# Tuning an antibody against the FDX-ACB domain of phenylalanine–tRNA ligase

The target is the FDX-ACB domain of the phenylalanine–tRNA ligase beta subunit from Geobacter metallireducens: SRFPDTFRDIAMLIKDETPASTIVECISGLRIREVECAEIFDHYKGSHVPEGFKSIAVRIRYRSHERTLVDNEVTPLHQRIVDTLVKKLAVTIR

The starting binder is an antibody Fv: VH: QVQLVQSGAEVKKPGASVKVSCKAFGYTFTSGLMHWVRQAPGQGLEWVGWIVPKVGGTNYAQKFQGRVTMTRDTSISTAYMELSRLRSDDTAVYYCARVGSTNSGLKIWGQGTMVTVSS VL: DIQMTQSPSSVSASVGDRVTIACRASESISKILNWYQQRPGKAPQLLIYAADQLESGVPSRFSGSGSGTDFTLTINSLQPEDFATYYCQQMLGVSWTFGGGTKLEIK

In silico complex, binder last:
Amino acid sequence: SRFPDTFRDIAMLIKDETPASTIVECISGLRIREVECAEIFDHYKGSHVPEGFKSIAVRIRYRSHERTLVDNEVTPLHQRIVDTLVKKLAVTIR
Amino acid sequence: QVQLVQSGAEVKKPGASVKVSCKAFGYTFTSGLMHWVRQAPGQGLEWVGWIVPKVGGTNYAQKFQGRVTMTRDTSISTAYMELSRLRSDDTAVYYCARVGSTNSGLKIWGQGTMVTVSS
Amino acid sequence: DIQMTQSPSSVSASVGDRVTIACRASESISKILNWYQQRPGKAPQLLIYAADQLESGVPSRFSGSGSGTDFTLTINSLQPEDFATYYCQQMLGVSWTFGGGTKLEIK
Repeated sequence: SRFPDTFRDIAMLIKDETPASTIVECISGLRIREVECAEIFDHYKGSHVPEGFKSIAVRIRYRSHERTLVDNEVTPLHQRIVDTLVKKLAVTIR
Repeated sequence: QVQLVQSGAEVKKPGASVKVSCKAFGYTFTSGLMHWVRQAPGQGLEWVGWIVPKVGGTNYAQKFQGRVTMTRDTSISTAYMELSRLRSDDTAVYYCARVGSTNSGLKIWGQGTMVTVSS
Repeated sequence: DIQMTQSPSSVSASVGDRVTIACRASESISKILNWYQQRPGKAPQLLIYAADQLESGVPSRFSGSGSGTDFTLTINSLQPEDFATYYCQQMLGVSWTFGGGTKLEIK
């Protein structure tokens, strides 16, 4: 595509036993056309995270092959992703 | 309307403890972290820590480890910060603040609670 | 902890001026960087999140840019209500940190 992409990041706490890949699978499972990919770019577990949890950051790339996306188009898509992660994976947004 | 309402100002002596409350209105209390941030008179913002309201897990700034305890009561949508062994340099306005539902930073702030520590 | 260095610590400017405020992180924080405005006697207010996304209700004269370690806040035509203190803040690390603040004063 020659239309520029934009990125939004989500930092969250998730239970240790939930594989981090489940986050990406959940996002892709929504089948949002404008979501080109989601990548985990930070993964932390240590004394600064509550017992039984880990901290995960995900970057979501939004792109259209037909037009340049503007913020008021991306925001509701991003909200849908965040809401789904909270509901399905019980994550806490950081 | 979405808001955080904090308990009133406190005057304490060195060595005492203070417990500040922060009651949430107009949104799901457990959906995001609750943060505490303080500001000494004429100074910048200083992060104290956060609590995960759903489960009660906490993370504190290193300088407050061992002196701060954050708790919450989800039945009344209220977060608490207790600071012990107070000293004069703990004099500050203490704010509760929470993240937005879209990972949009500290969107909702309480009005602040002035804690004055003097002998 | 990730250190946030803000510059300048203060700036004097006139209504209508363009002002740029810088913030540097001690290590990469991607775009997980927020800007807050604080007027005297008030709680801080979120201005920009994700480095460059304006919070709802924030005038378009405000803009943010940057990724990684270097970030800027720009105000393109200062209004009287913009004279305040501005703070950057990272939220990638588990321990959050604020910059030292930039006080914007009327010239």

The site spans strand residues such as R8, F41 and Y44, a helix face from D71 to V86, a loop around H48, and the tail ending in T92, I93 and R94. All structures and binding effects here are computed predictions, not experimental findings.

Antibody residues carry HC or LC for heavy or light chain, and unprefixed residues are the target's. Numbering is sequential along each chain. Each mutant is made from, and compared with, the best so far: the working design.

1. HC G32M with LC S30F appears to have no effect on predicted binding. Neither the start nor this mutant, with bulkier side chains in CDR-H1 and CDR-L1, settles into a reliable pose, so there are no contacts to compare. The start remains the working design.

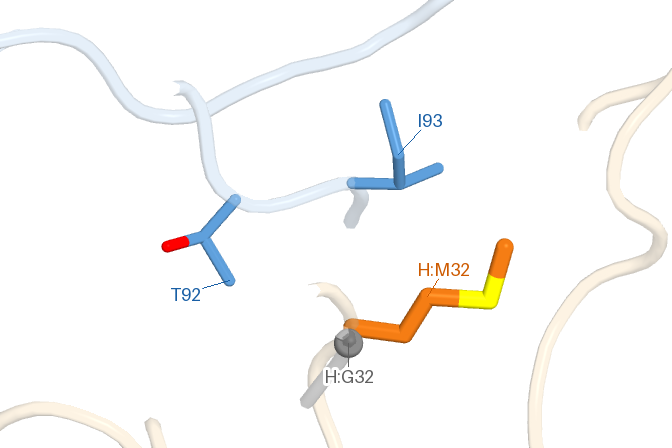
HC G32M near T92 and I93, with the old side chain gray, the new one orange and target residues blue. Throughout, dashed lines are the polar contacts of just the one model drawn; some don't hold up in repeat predictions, and the text doesn't count them.

2. The LC Q53Y, LC W96Q mutant is predicted to bind better, and a credible pose emerges. In CDR-L2, LC Y53 hydrogen-bonds to T6 and rests against R8 and D71, a polar patch that plausibly suits a ring tipped with a hydroxyl. LC Q96, in CDR-L3, only grazes R94, though removing a bulky tryptophan could matter too. Both changes enter the working design.

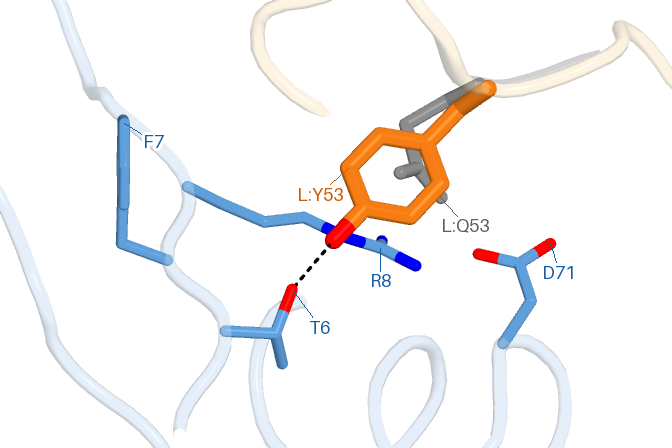
LC Q53Y with target T6, F7, R8 and D71.

3. After LC S30N and LC L92Q, the antibody is expected to bind far more loosely. LC S30 had hydrogen-bonded to D9 and R59, while LC L92 lay against F41 and D42 and bonded to R94 through its backbone. The mutant cannot be placed reliably. A polar amide may be a poor neighbor for F41, but either change could be responsible.

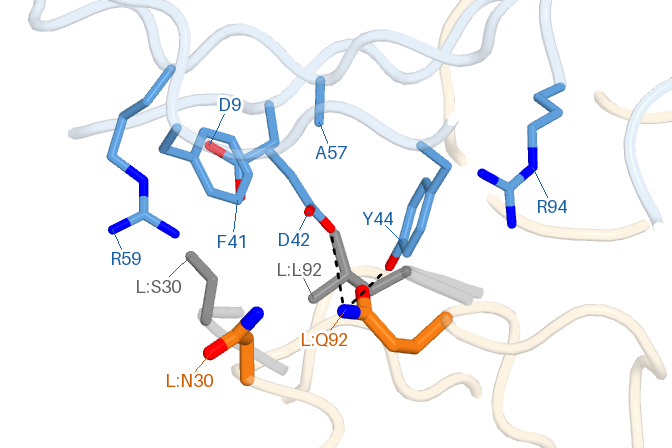
LC L92Q and LC S30N among target D9, F41, D42, R59 and R94.

4. With HC L33F and HC S101N, modelled binding appears greatly diminished. HC L33 had nestled against T92 and R94, and HC S101, in CDR-H3, had hydrogen-bonded to Q79. Again no dependable pose remains. Phenylalanine may crowd the target's tail, though the pairing leaves the cause open.

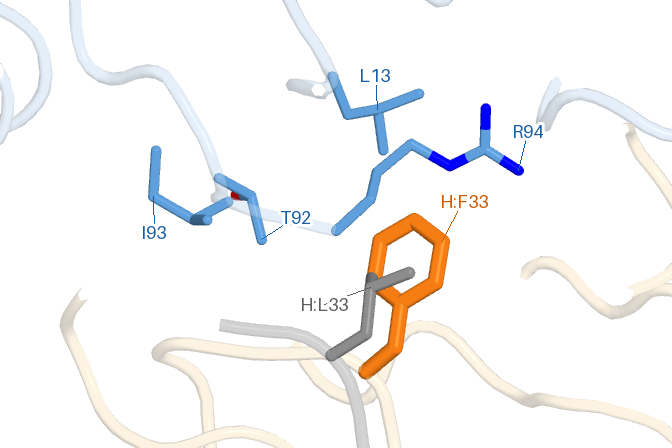
HC L33F beside target L13, T92, I93 and R94.

5. Bearing HC N103E, the antibody binds with about the same predicted strength. The asparagine touched I10 and hydrogen-bonded to H78 and the D9 backbone, whereas glutamate merely brushes I93. New packing, from HC V99 to the tail and HC T102 to V82, may compensate. The change is not kept.

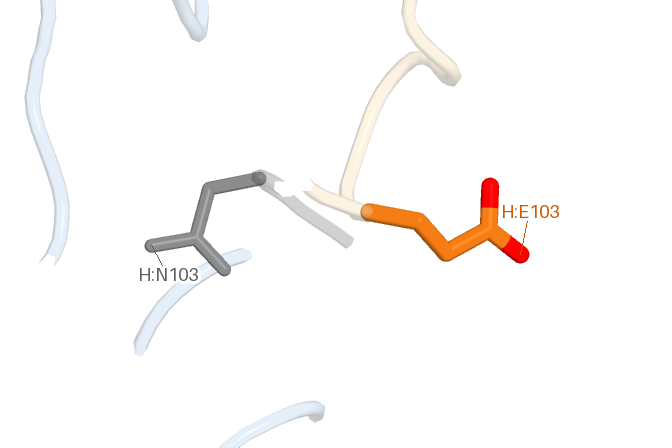
HC N103E, with the old binder laid onto the new pose.

6. With HC G32Y and HC S101V in place, the antibody's hold is predicted to tighten greatly. Glycine hardly reached T92, but the tyrosine lies against I93. The valine trades serine's hydrogen bonds to Q79 for packing against it. Nearby, HC S31 meets V86, HC V99 meets R94 and HC T102 meets T75, although LC S30 loses its hydrogen bonds. A closer nonpolar fit along tail and helix may explain the gain, and both changes join the working design.

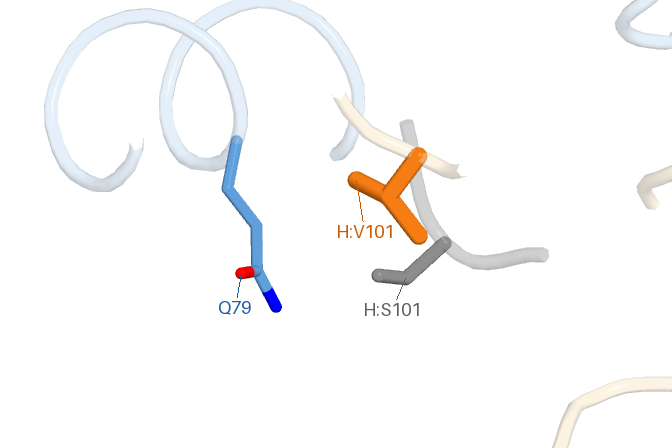
HC S101V next to target Q79.

7. HC N59Y appears to impair predicted binding severely. In CDR-H2, the asparagine hydrogen-bonded to both the side chain and the backbone of H48. Tyrosine still touches and bonds to H48 but loses the backbone link, and LC I32 slips off F41. The short amide probably fits this target loop in a way the long ring cannot.

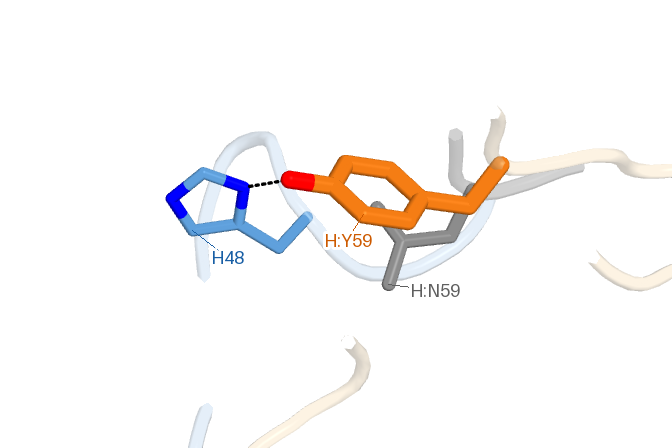
HC N59Y next to target H48.

8. The HC Y32Q, LC Y53Q mutant is computed to bind far worse. HC Q32 gives up the packing on I93, while LC Q53 holds R8 but lets go of T6 and F7. The pose shifts, and HC S31 and HC L33 lose their backbone hydrogen bonds to I93. The heavy-chain ring may help keep that pairing aligned, though both rings are removed at once.

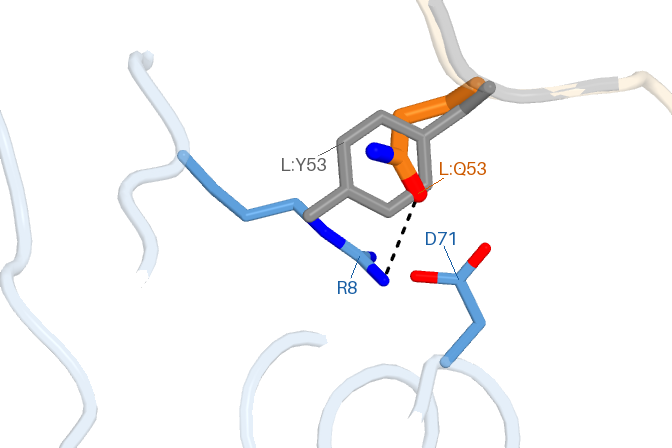
LC Y53Q near target R8 and D71, with the old binder laid onto the new pose.

9. After HC Y32N and HC V99R, the antibody is predicted to bind much more loosely. The asparagine only skims T92 and I93, and HC S31 leaves V86. The arginine reaches I93 as well as R94, but brings a positive charge close to another. The lost ring, charge repulsion or both could be to blame.

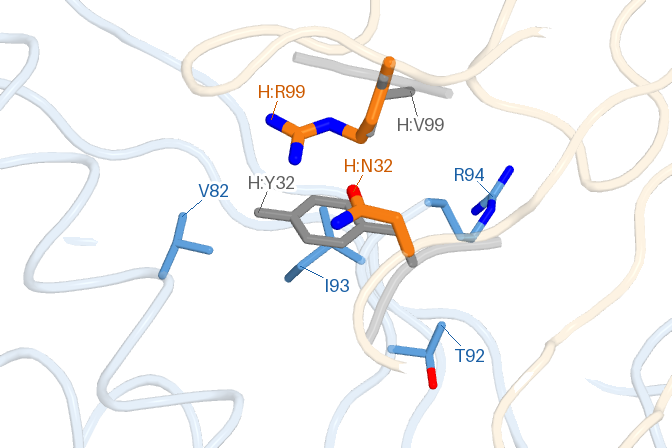
HC V99R and HC Y32N with target V82, T92, I93 and R94.

10. In the presence of HC T102Y and LC I32M, modelled binding appears diminished. Threonine touched T75, while tyrosine adds R8 and H78 and hydrogen-bonds to D71 and T75. Methionine keeps F41 and adds D9. Although LC Y49 loses its bond to R8, these richer contacts do not explain the decline.

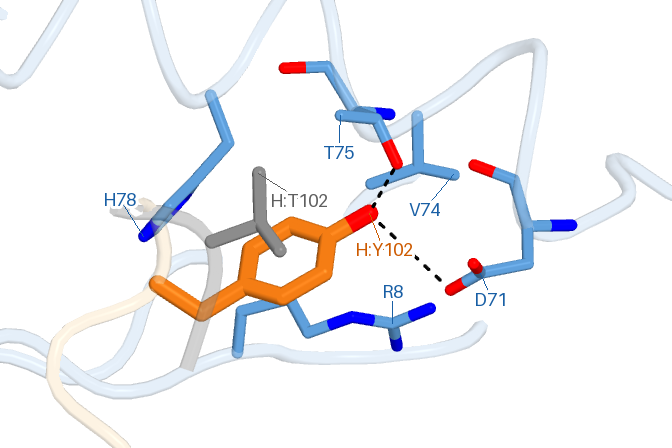
HC T102Y among target R8, D71, T75 and H78.

11. Bearing LC Y53Q and LC V94A, the antibody is expected to bind far less strongly. In CDR-L3, the valine sat among Y44, H48, V49 and R94, of which alanine reaches only H48. The glutamine touches F7 without the tyrosine's hydrogen bonds. Thinning both patches together probably accounts for the loss.

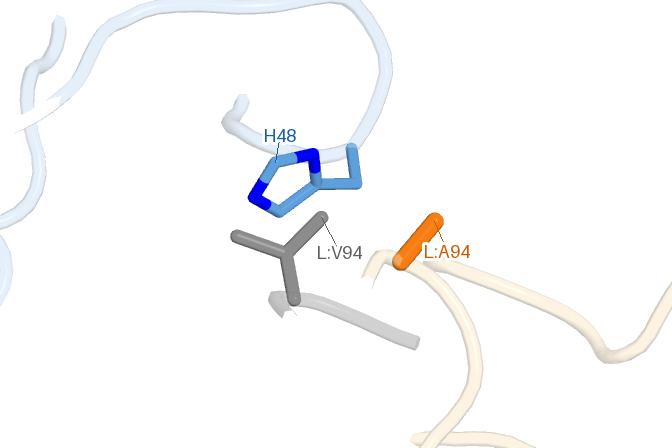
LC V94A beside target H48, with the old binder laid onto the new pose.

12. Given HC H35D and LC L92Q, the predicted hold loosens sharply. The histidine hydrogen-bonded to the backbone of R94, and the leucine bonded to R94 through its own backbone while leaning on D42. Neither replacement keeps a stable target contact. This suggests that gripping R94 from both chains matters, without showing which change costs more.

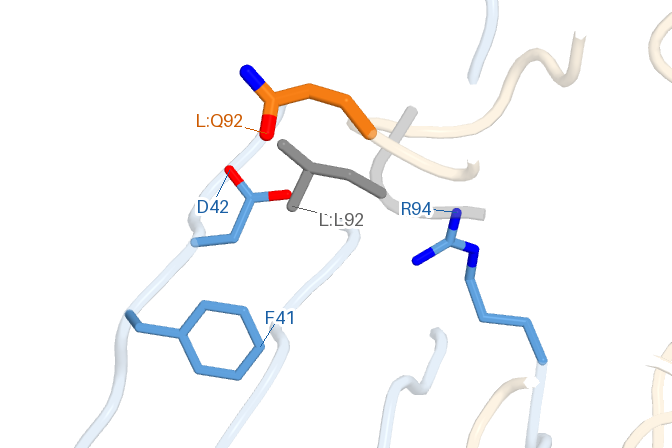
LC L92Q with target F41, D42 and R94.

13. LC I32W appears to impair computed binding. Tryptophan keeps isoleucine's contact with F41 and extends to A11 and A57, but LC Y53 loses its bonds to T6 and F7. The large ring may win its room at a neighboring loop's expense.

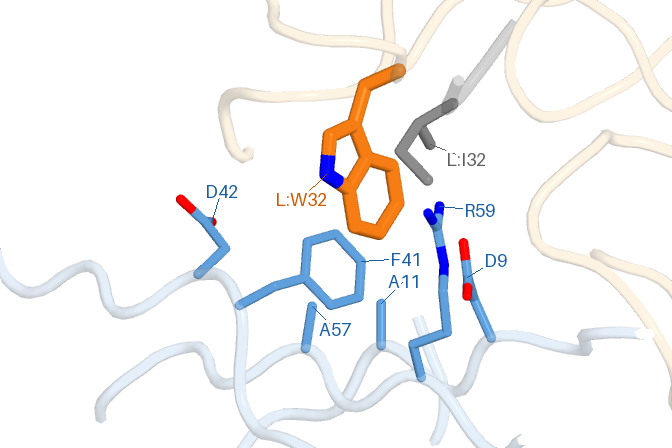
LC I32W among target A11, F41 and A57.

14. The HC T102I, LC Y53Q mutant is predicted to bind worse. Isoleucine spreads beyond T75 to R8, V74 and H78. Glutamine hydrogen-bonds to T6 and R8 but lacks the tyrosine's packing, which hints that polar bonds alone cannot replace the ring. Extra bulk at HC 102 may also hurt.

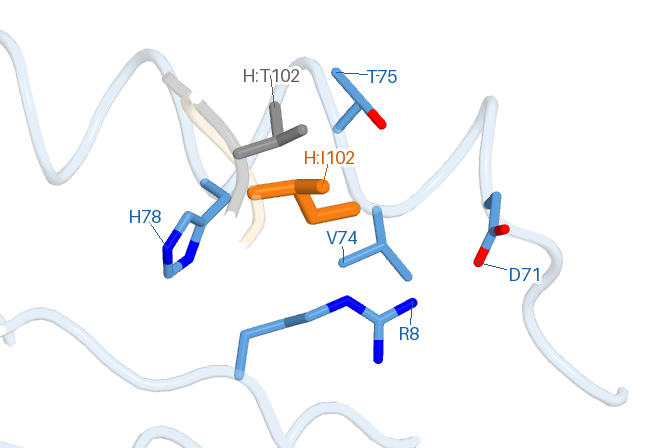
HC T102I among target R8, V74, T75 and H78.

15. After LC Y53Q and LC V94G, the modelled antibody likely binds more loosely. Both positions keep only faint contact with their former partners, and LC M91 and LC L92 lose their backbone bonds to R94. Glycine fills no space beside Y44 and may make CDR-L3 floppier, though its effect cannot be separated from the lost tyrosine.

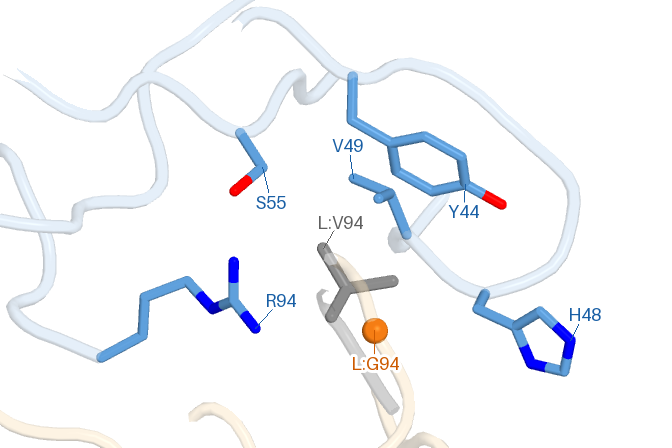
LC V94G with target Y44, H48, V49 and R94.

16. With LC M91Q, predicted binding appears diminished. The backbone hydrogen bond to R94 fades to a glancing contact, and HC W50 leaves L13 and P50. Since methionine bonded through its backbone, the side chain probably acts indirectly, perhaps by affecting how CDR-L3 sits.

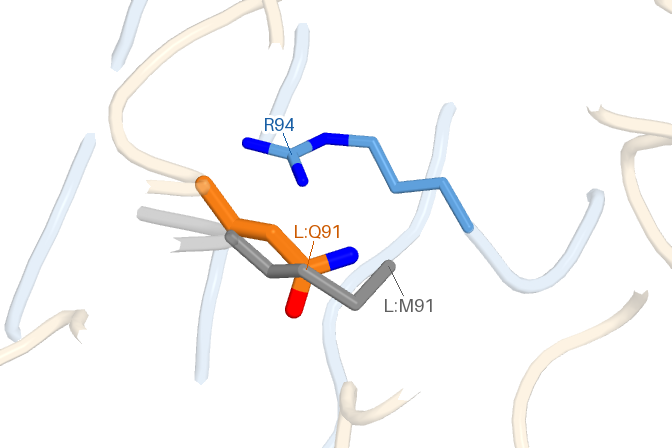
LC M91Q next to target R94.

17. Bearing LC M91S and LC V94F, the antibody binds with essentially unchanged predicted strength. Serine loses the bond to R94, while phenylalanine keeps all of valine's partners and adds S55. The changes may offset each other, or both may be tolerated. Neither is kept.

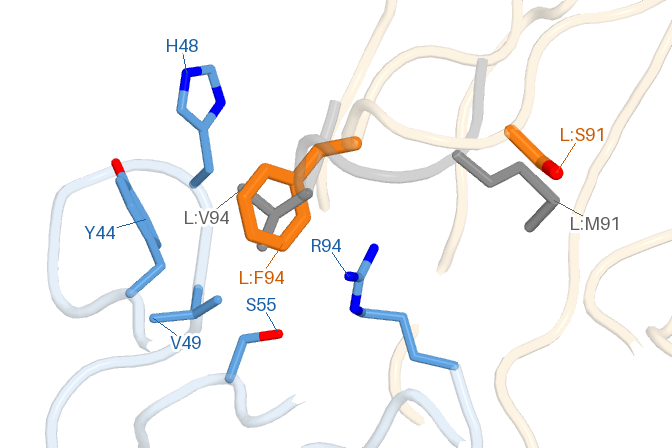
LC V94F and LC M91S with target Y44, H48, V49, S55 and R94.

18. With LC S30D and LC V94T present, the hold is expected to stay about the same. Aspartate turns a marginal contact with R59 into a salt bridge. Threonine, shaped like valine but more polar, keeps Y44 and R94 and drops H48 and V49, while LC M91 loses its bond to R94. Gains and losses may cancel, and the working design stands.

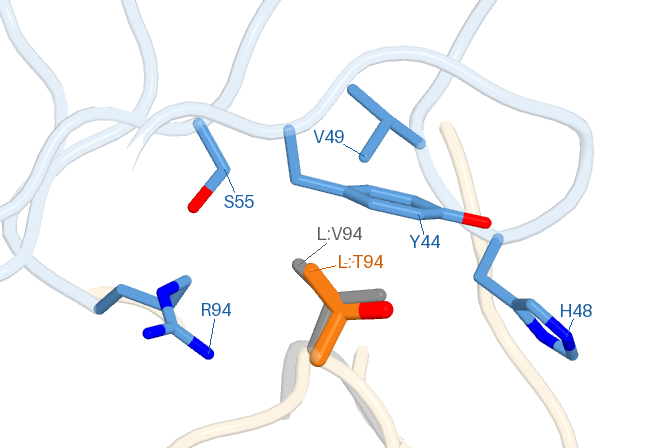
LC V94T with target Y44, H48, V49 and R94.

19. LC Y49Q appears to improve predicted binding slightly. This framework tyrosine touched and hydrogen-bonded to R8, whereas glutamine makes no lasting target contact. Meanwhile, LC Y53 switches its hydrogen bonds from T6 and F7 to R8 and D71. Removing one ring may let the other settle better, and the change is kept.

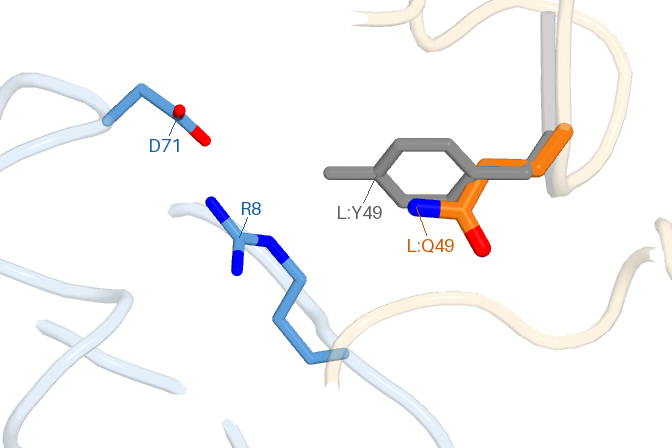
LC Y49Q near target R8 and D71.

That mutant is the best of the series, carrying HC G32Y, HC S101V, LC Y49Q, LC Q53Y and LC W96Q. It is predicted to bind far better than the start, with moderate confidence in the interface.

Its sequence is: VH: QVQLVQSGAEVKKPGASVKVSCKAFGYTFTSYLMHWVRQAPGQGLEWVGWIVPKVGGTNYAQKFQGRVTMTRDTSISTAYMELSRLRSDDTAVYYCARVGVTNSGLKIWGQGTMVTVSS VL: DIQMTQSPSSVSASVGDRVTIACRASESISKILNWYQQRPGKAPQLLIQAADYLESGVPSRFSGSGSGTDFTLTINSLQPEDFATYYCQQMLGVSQTFGGGTKLEIK

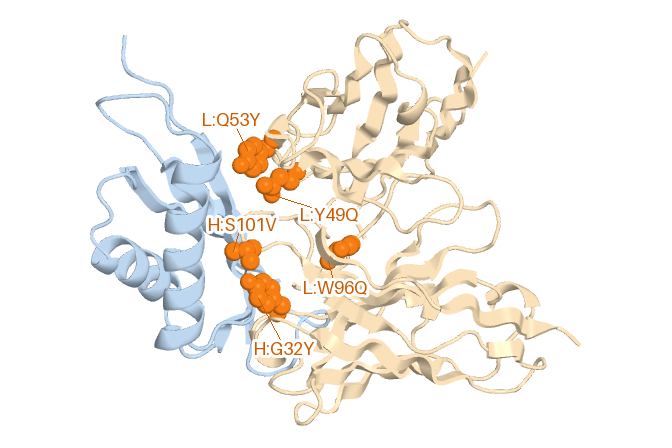
The final complex, with the target pale blue, the binder pale orange and side chains that differ from the start as orange spheres.

The predictions favor a binder that clasps the target's tail. HC S31 and HC L33 pair backbone to backbone with I93, and an aromatic ring at HC 32 lies against it. R94 is held by HC H35, aliphatic side chains at HC 33 and HC 99, and the backbone of LC 91 to 93.

Around that core, they favor tyrosine at LC 53 for R8 and D71, asparagine at HC 59 for H48, isoleucine at LC 32 for F41, and compact valine and threonine at HC 101 and HC 102 along the helix. LC 94 seems to need at least valine's bulk beside Y44. Many of these preferences rest on paired changes and remain inferences.

The clearest things to avoid, each tested alone, are tyrosine at HC 59, tryptophan at LC 32 and glutamine at LC 91. Mutants that lose the ring at HC 32 or LC 53, put glutamine at LC 92 or enlarge HC 102 also fare worse. Touching more of this target is not enough: the predictions favor side chains that fit while leaving the clasp on its tail intact.